Replacements in a Nanobody Directed at a Cyanobacterial Nucleotidyltransferase

The target was a nucleotidyltransferase family protein from Cyanophyceae.

Target sequence: MNRQEILHKITTHQSQLEALGIKSLELFGSVAKNNTHINSDIDLLAEFSQPISLFQFIRIKLYLQDILGHPVDLGTREALKENLRQPILQELIRVF

Starting nanobody (the binder, numbered sequentially along its chain): QVQLAESGGGLVQPGGSLRLSCSASGGINSNMIMGWYRQAPGKQRELVASIIMSKFGVTNYADSVKGRFTISRDNVEKRVYLEMNNLKPEDTAVYYCNAPDLVTQYWGQGTQVTVSS

Co-folded model of the target and the binder:
Amino acid sequence: MNRQEILHKITTHQSQLEALGIKSLELFGSVAKNNTHINSDIDLLAEFSQPISLFQFIRIKLYLQDILGHPVDLGTREALKENLRQPILQELIRVF
Amino acid sequence: QVQLAESGGGLVQPGGSLRLSCSASGGINSNMIMGWYRQAPGKQRELVASIIMSKFGVTNYADSVKGRFTISRDNVEKRVYLEMNNLKPEDTAVYYCNAPDLVTQYWGQGTQVTVSS
């Protein structure tokens, strides 16, 4: 699945993702650079409208995996390791 | 079946630091949550910190420990750590490692942390 297909599928489900608590969603990593391998995970960063439980976070991760049909690594800006934060933030592609 | 073992507890003066470790054996996967609870004498067991065992390690903390405690994990060694800084007498408790799943919660035997002058 290429970058544009991923963006389209996520955008099609935007209303449901917002209803689950997502304020914004950004793509990064190999898919954002359009440099994917068959086994590459889809790397996403989420911002939430309100604090959520870790169980709800996993529920959202699994929902994204279901709609994309591919493994998803879901994170937050706070969960990024400090030495990797700036490079990743410079490559983000806003999905919504 | 998951088995949990805590270590790193002890006696420390106010303002001091400790690092707790929890090792896990059995089926740990990237969708599991692991964490630390504590129980002081006569009190209910309360959440301290939890972390998703995924690549990014998304965390949650009790308000009373934010800024002082840091939870982290090592998915290769199947370990979770709690770095406790600026310890206060109120932090005195038995600290338990926890790994809930949909059917069962797994608990360690606990490690005592005592903060006293």

All structures and binding changes described here were computed predictions, not measurements.

Mutant 1. I33W, I52F and V58Y enlarged three binder residues. Ile33 in CDR1 had touched target Leu54, Phe55 and Ile58; in CDR2, Ile52 had touched target Leu54, Phe57 and Ile58, and Val58 target Phe57. The net prediction was poorer binding than the baseline, the best design so far. No reliable pose emerged, perhaps because three aromatic rings overcrowded the target helix.

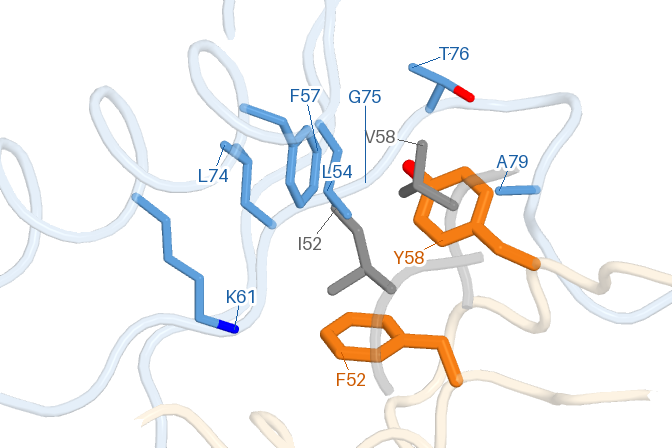
V58Y and I52F near target Leu54 and Phe57, with old side chains gray, new ones orange and target residues blue. These views use one predicted model apiece and draw its polar contacts as dashes; the discussion ignores those that don't recur across predictions.

Mutant 2. L102F replaced a CDR3 leucine that had no steady target contact. Its predicted binding was indistinguishable from the baseline's. The ring reached target Phe55, and binder Val58 gained target Ala79, but these contacts apparently added little.

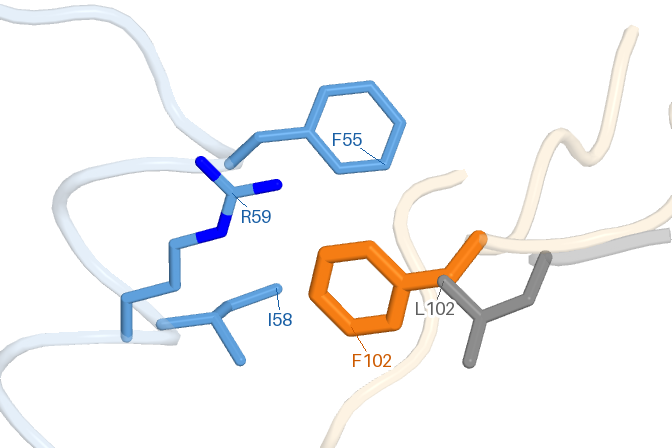
L102F with target Phe55, Ile58 and Arg59.

Mutant 3. L102F, V103E and T104S changed three CDR3 residues, none in lasting contact with the target. Incorporating them did not appreciably alter predicted affinity. The new side chains also stayed clear, which probably explained the tolerance.

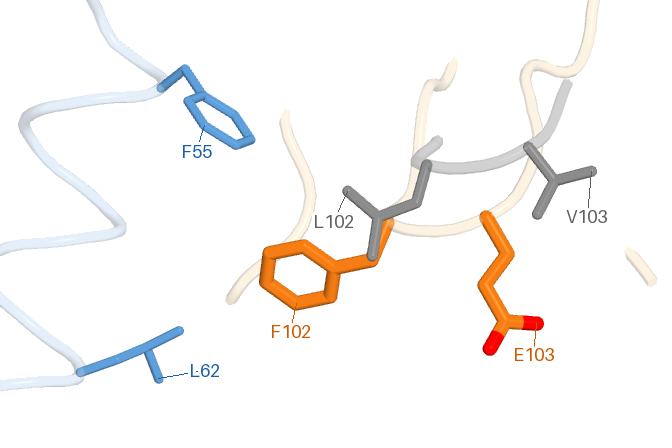
L102F and V103E with target Phe55 and Leu62.

Mutant 4. S30D, I33S and S50T were combined. Binder Ser30 and Ser50 had grazed target Lys61 and Leu54, respectively, while Ile33 lay against the helix. In this mutant, the modelled interaction was disfavored, and its pose was uncertain. Losing the hydrophobic surface of Ile33 was a plausible cause, though it was not tested alone.

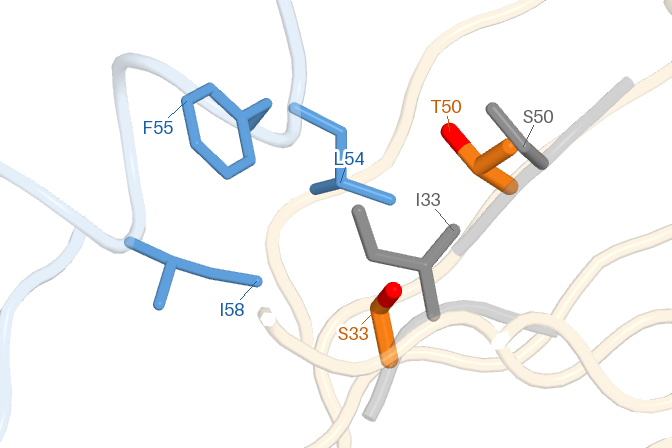
I33S and S50T with target Leu54, Phe55 and Ile58.

Mutant 5. V103R put a positive charge at a CDR3 position that did not engage the target. It left predicted complex formation essentially unaffected. The arginine found no partner, and a new hydrogen bond from binder Ser30 to target Lys61 brought no evident benefit. The starting design remained the baseline.

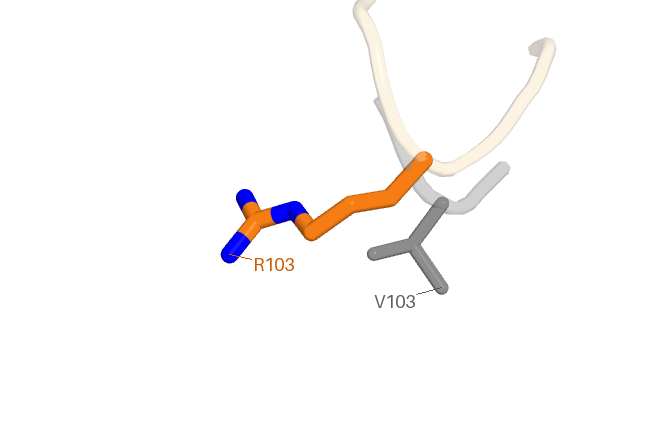
V103R, with the old binder laid onto the new pose and no target residue near enough to draw.

Mutant 6. P100Q replaced a CDR3 proline that rested on target Phe55. It improved predicted binding and became the baseline. Glutamine kept that contact, while binder Asn31 gained target Leu62 and binder Leu102 gained target Phe55. Removing proline's backbone constraint may have let the loop settle against the helix.

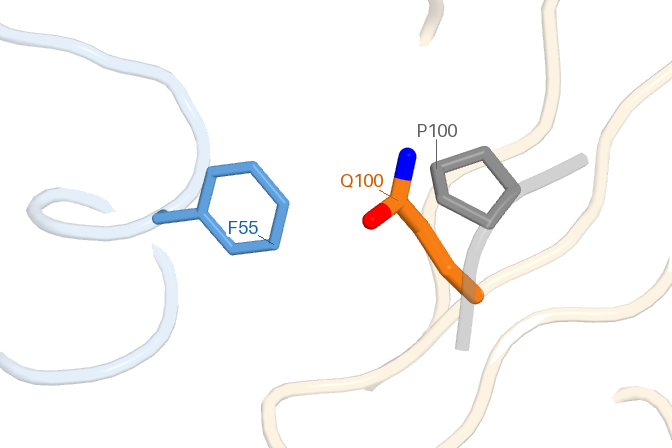
P100Q with target Phe55.

Mutant 7. N31H replaced the CDR1 asparagine that hydrogen-bonded to target Lys61 and touched target Leu62. The result was poorer predicted binding, with no dependable pose. Histidine can accept a hydrogen bond, but its ring may not have reproduced the geometry of the small amide.

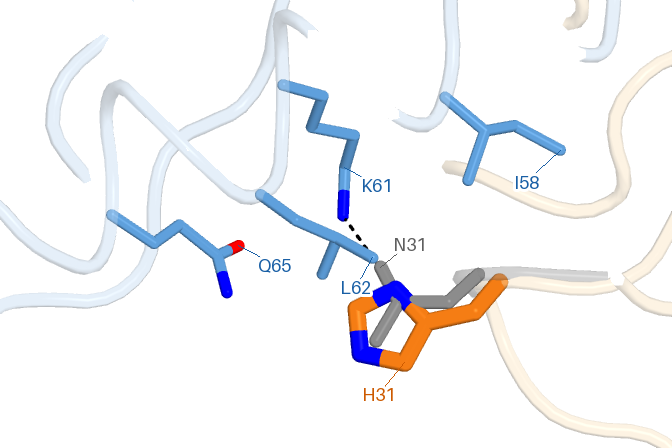
N31H with target Ile58, Lys61, Leu62 and Gln65.

Mutant 8. S50T, K55Y and L102Y were made together. Binder Ser50 had skimmed target Leu54, binder Lys55 had formed a salt bridge with target Asp43 and touched Asp73, and binder Leu102 had met target Phe55 and Ile58. The mutant was predicted to bind far more loosely than the baseline and could not be placed reliably. Tyrosine cannot form the salt bridge, a possible cause that could not be separated from the other replacements.

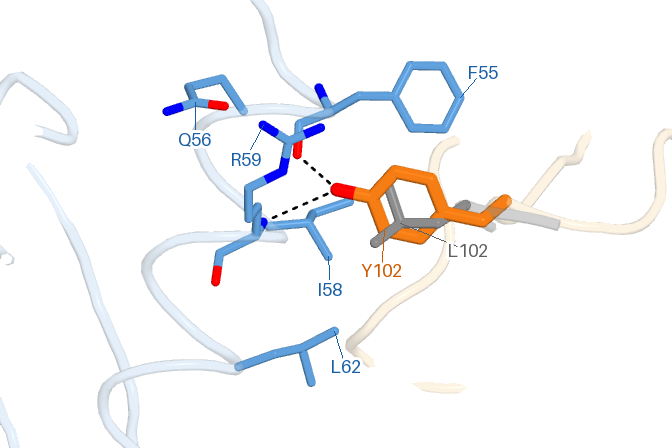
L102Y with target Phe55, Ile58, Arg59 and Leu62.

Mutant 9. N31Y put a large aromatic residue where binder Asn31 had met target Lys61 and Leu62. Incorporating it sharply reduced predicted affinity, and no trustworthy pose was obtained. Tyrosine's hydroxyl lies much farther from the backbone than asparagine's amide and probably could not stand in for it.

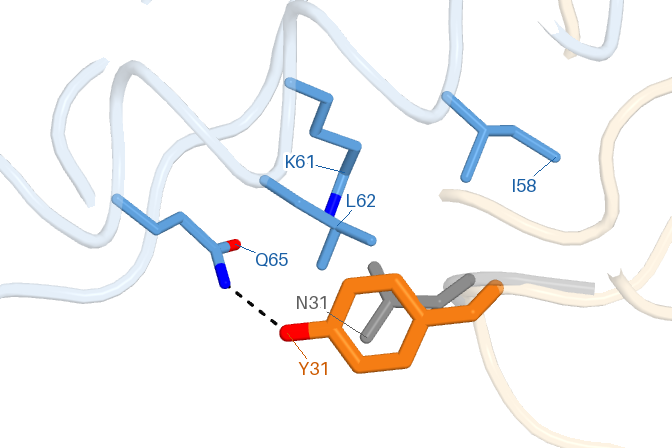
N31Y with target Ile58, Lys61, Leu62 and Gln65.

Mutant 10. I52V trimmed one carbon from the CDR2 residue seated against target Leu54, Phe57 and Ile58. With this replacement the modelled interaction was favored, and the mutant became the baseline. Valine retained all three partners, so the contacts did not explain the gain. The shorter side chain may simply have fitted a tight space more easily.

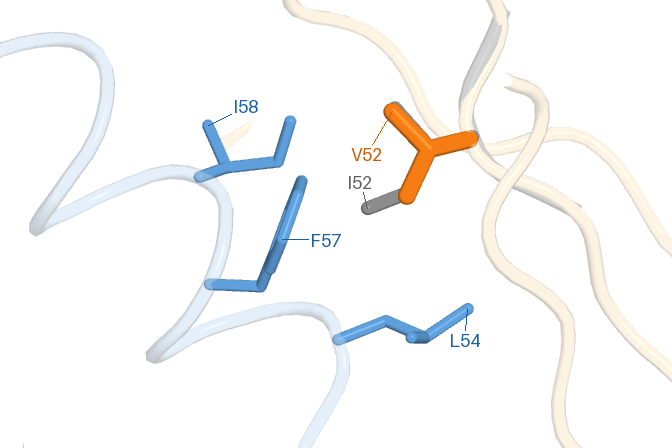
I52V with target Leu54, Phe57 and Ile58.

Mutant 11. N31L exchanged the binder amide bonded to target Lys61 for a hydrocarbon of similar size. It strongly disfavored complex formation in the prediction. Leucine still touched target Lys61 and Leu62 but made no hydrogen bond, suggesting that filling the space was not enough.

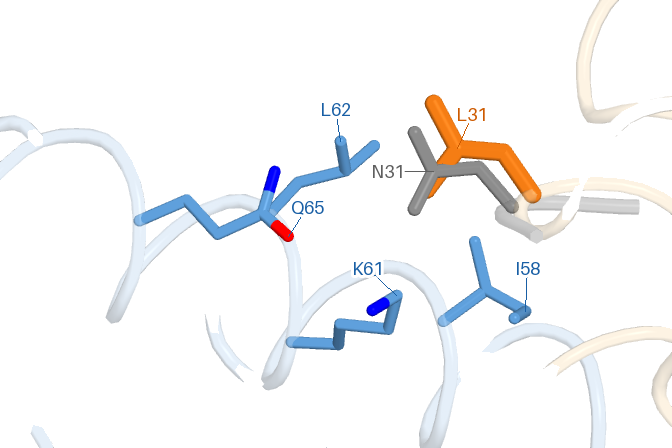
N31L with target Ile58, Lys61, Leu62 and Gln65.

Mutant 12. N31K introduced a positive charge at the same binder position, beside target Lys61 and Leu62. It greatly impaired predicted binding. The lysine kept only Leu62, and binder Leu102 lost target Ile58. As with leucine, the missing hydrogen bond was a likely cause, perhaps compounded here by repulsion from Lys61.

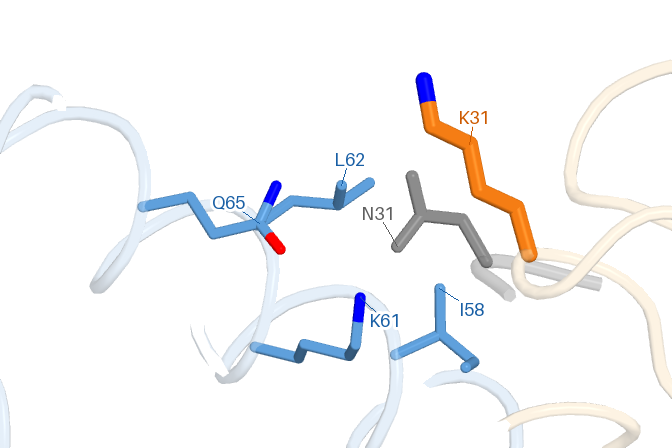
N31K with target Ile58, Lys61, Leu62 and Gln65.

Mutant 13. V58Y, now alone, enlarged the CDR2 valine that touched target Phe57. On balance, predicted binding was poorer. Tyrosine contacted target Ile52, Leu54, Phe57 and Thr76 and hydrogen-bonded to the backbone of that isoleucine, but binder Phe56 lost target Leu74. The added bulk may have gained its contacts by disturbing an important neighbor.

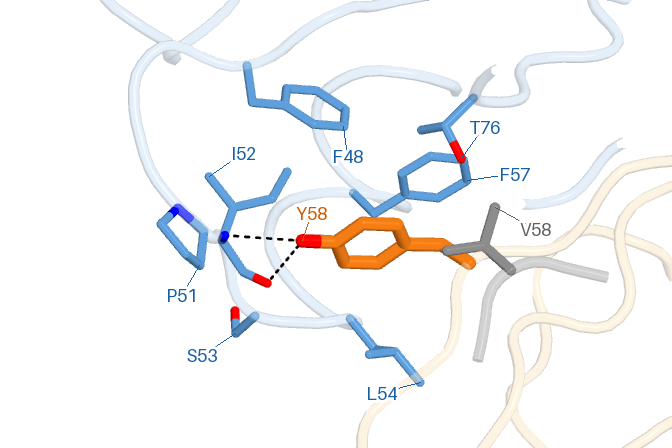
V58Y with target Ile52, Leu54, Phe57 and Thr76.

Mutant 14. S50A and G57W in CDR2 were combined with V103R. Binder Ser50 had only brushed target Leu54, and binder Gly57 target Ala79; Val103 had no steady partner. The mutant was predicted to bind more tightly, and all three replacements entered the baseline. The contacts were essentially unchanged and offered no explanation. V103R had been neutral in an earlier background, but no single replacement could be credited.

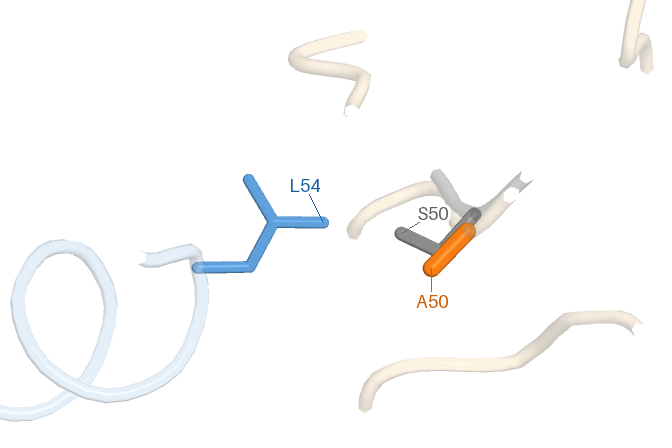
S50A with target Leu54.

Mutant 15. S54G removed a CDR2 side chain that lightly touched target Lys61 and Leu74. Incorporating it raised predicted affinity, and it was carried forward. Glycine grazed only Lys61, while binder Leu102 gained target Leu62. Greater backbone freedom beside binder Lys55 and Phe56 may have allowed a better seating.

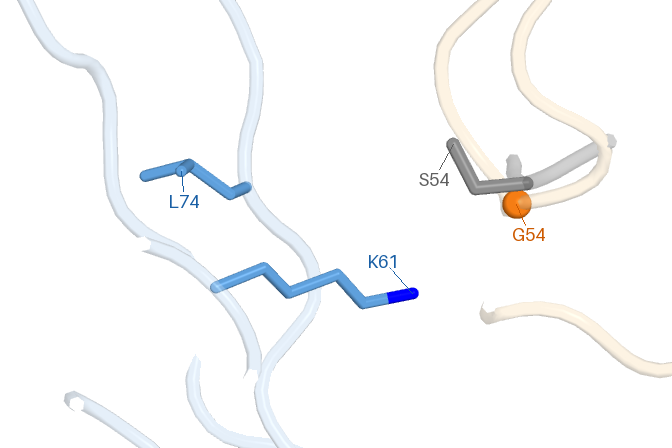
S54G with target Lys61 and Leu74.

Mutant 16. V52L lengthened the binder residue lying against target Leu54, Phe57 and Ile58. In this mutant the modelled interaction was heavily disfavored. Leucine lost Leu54, which binder Val58 picked up instead. Because isoleucine had been tolerated and valine preferred, the site appeared to suit a compact side chain branched at the beta carbon.

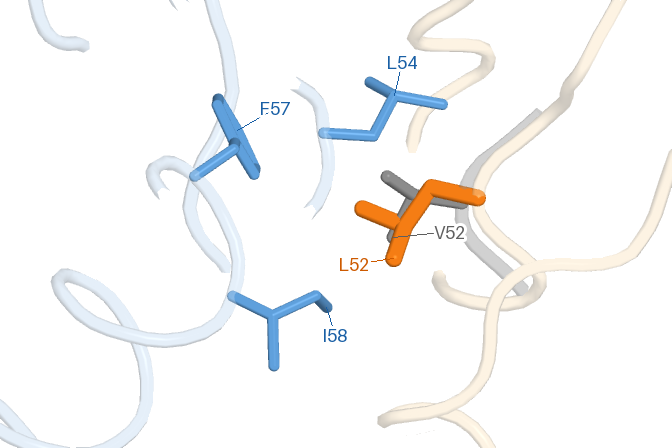
V52L with target Leu54, Phe57 and Ile58.

Mutant 17. A50E, G54L and L102V were combined. Binder Ala50 and Gly54 had lain just within reach of target Leu54 and Lys61, respectively, and binder Leu102 had covered target Phe55, Ile58, Arg59 and Leu62. The set strongly disfavored predicted complex formation and gave no reliable pose. A charge beside a hydrophobic residue, crowding of the loop or the shorter reach of valine could each have contributed.

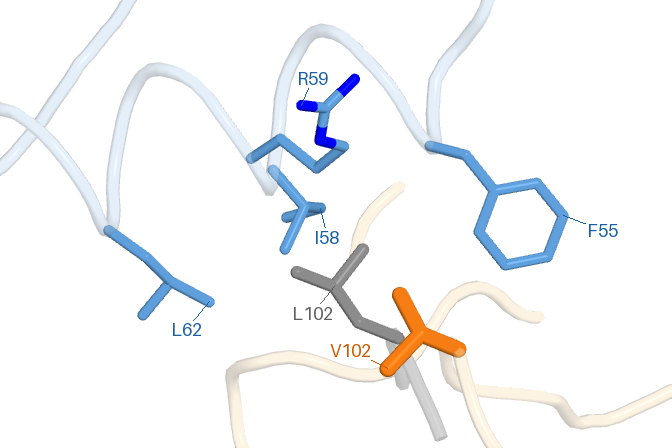
L102V with target Phe55, Ile58, Arg59 and Leu62.

Mutant 18. F56A removed the CDR2 ring that nestled among target Phe28, Asp73, Leu74, Gly75 and Leu80. It severely impaired predicted binding. Alanine made only glancing contacts, binder Lys55 switched its salt bridge from target Asp43 to Asp41, and binder Leu102 lost target Ile58. The ring had probably anchored the loop and helped position the whole binder.

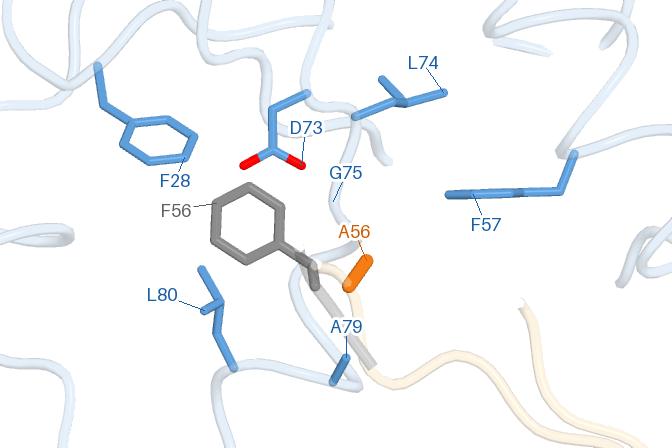
F56A with target Phe28, Asp73, Leu74, Gly75 and Leu80.

Mutant 15 was the best design overall, carrying S50A, I52V, S54G, G57W, P100Q and V103R. It was predicted to bind far better than the starting nanobody, with a confidently modelled interface.

Final sequence: QVQLAESGGGLVQPGGSLRLSCSASGGINSNMIMGWYRQAPGKQRELVAAIVMGKFWVTNYADSVKGRFTISRDNVEKRVYLEMNNLKPEDTAVYYCNAQDLRTQYWGQGTQVTVSS

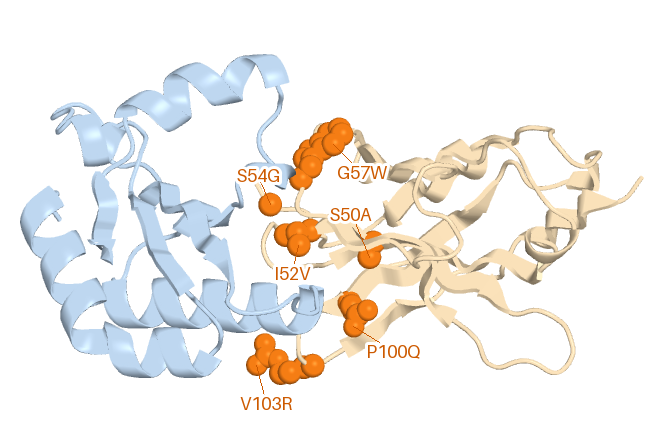
The final complex, with the target pale blue, the binder pale orange and side chains that differ from the start as orange spheres.

The predictions favored close coverage of the target's helical face at Leu54, Phe55, Phe57, Ile58 and Leu62, mainly by the binder's aliphatic Ile33, Val52, Val58 and Leu102, with framework Asn60 also against target Leu54. Beside this face, they favored the ring of binder Phe56 among target Phe28, Leu74, Gly75 and Leu80, and the small amide of binder Asn31 hydrogen-bonded to target Lys61. Binder Lys55 kept its salt bridge to target Asp43, although its value was never tested alone. Glycine was preferred to serine at binder position 54, and glutamine to proline at 100, while position 103 tolerated either charge. The changes to avoid, according to the predictions, were bulky, hydrophobic or positive replacements for binder Asn31, leucine at 52, tyrosine at 58 and removal of the ring at 56.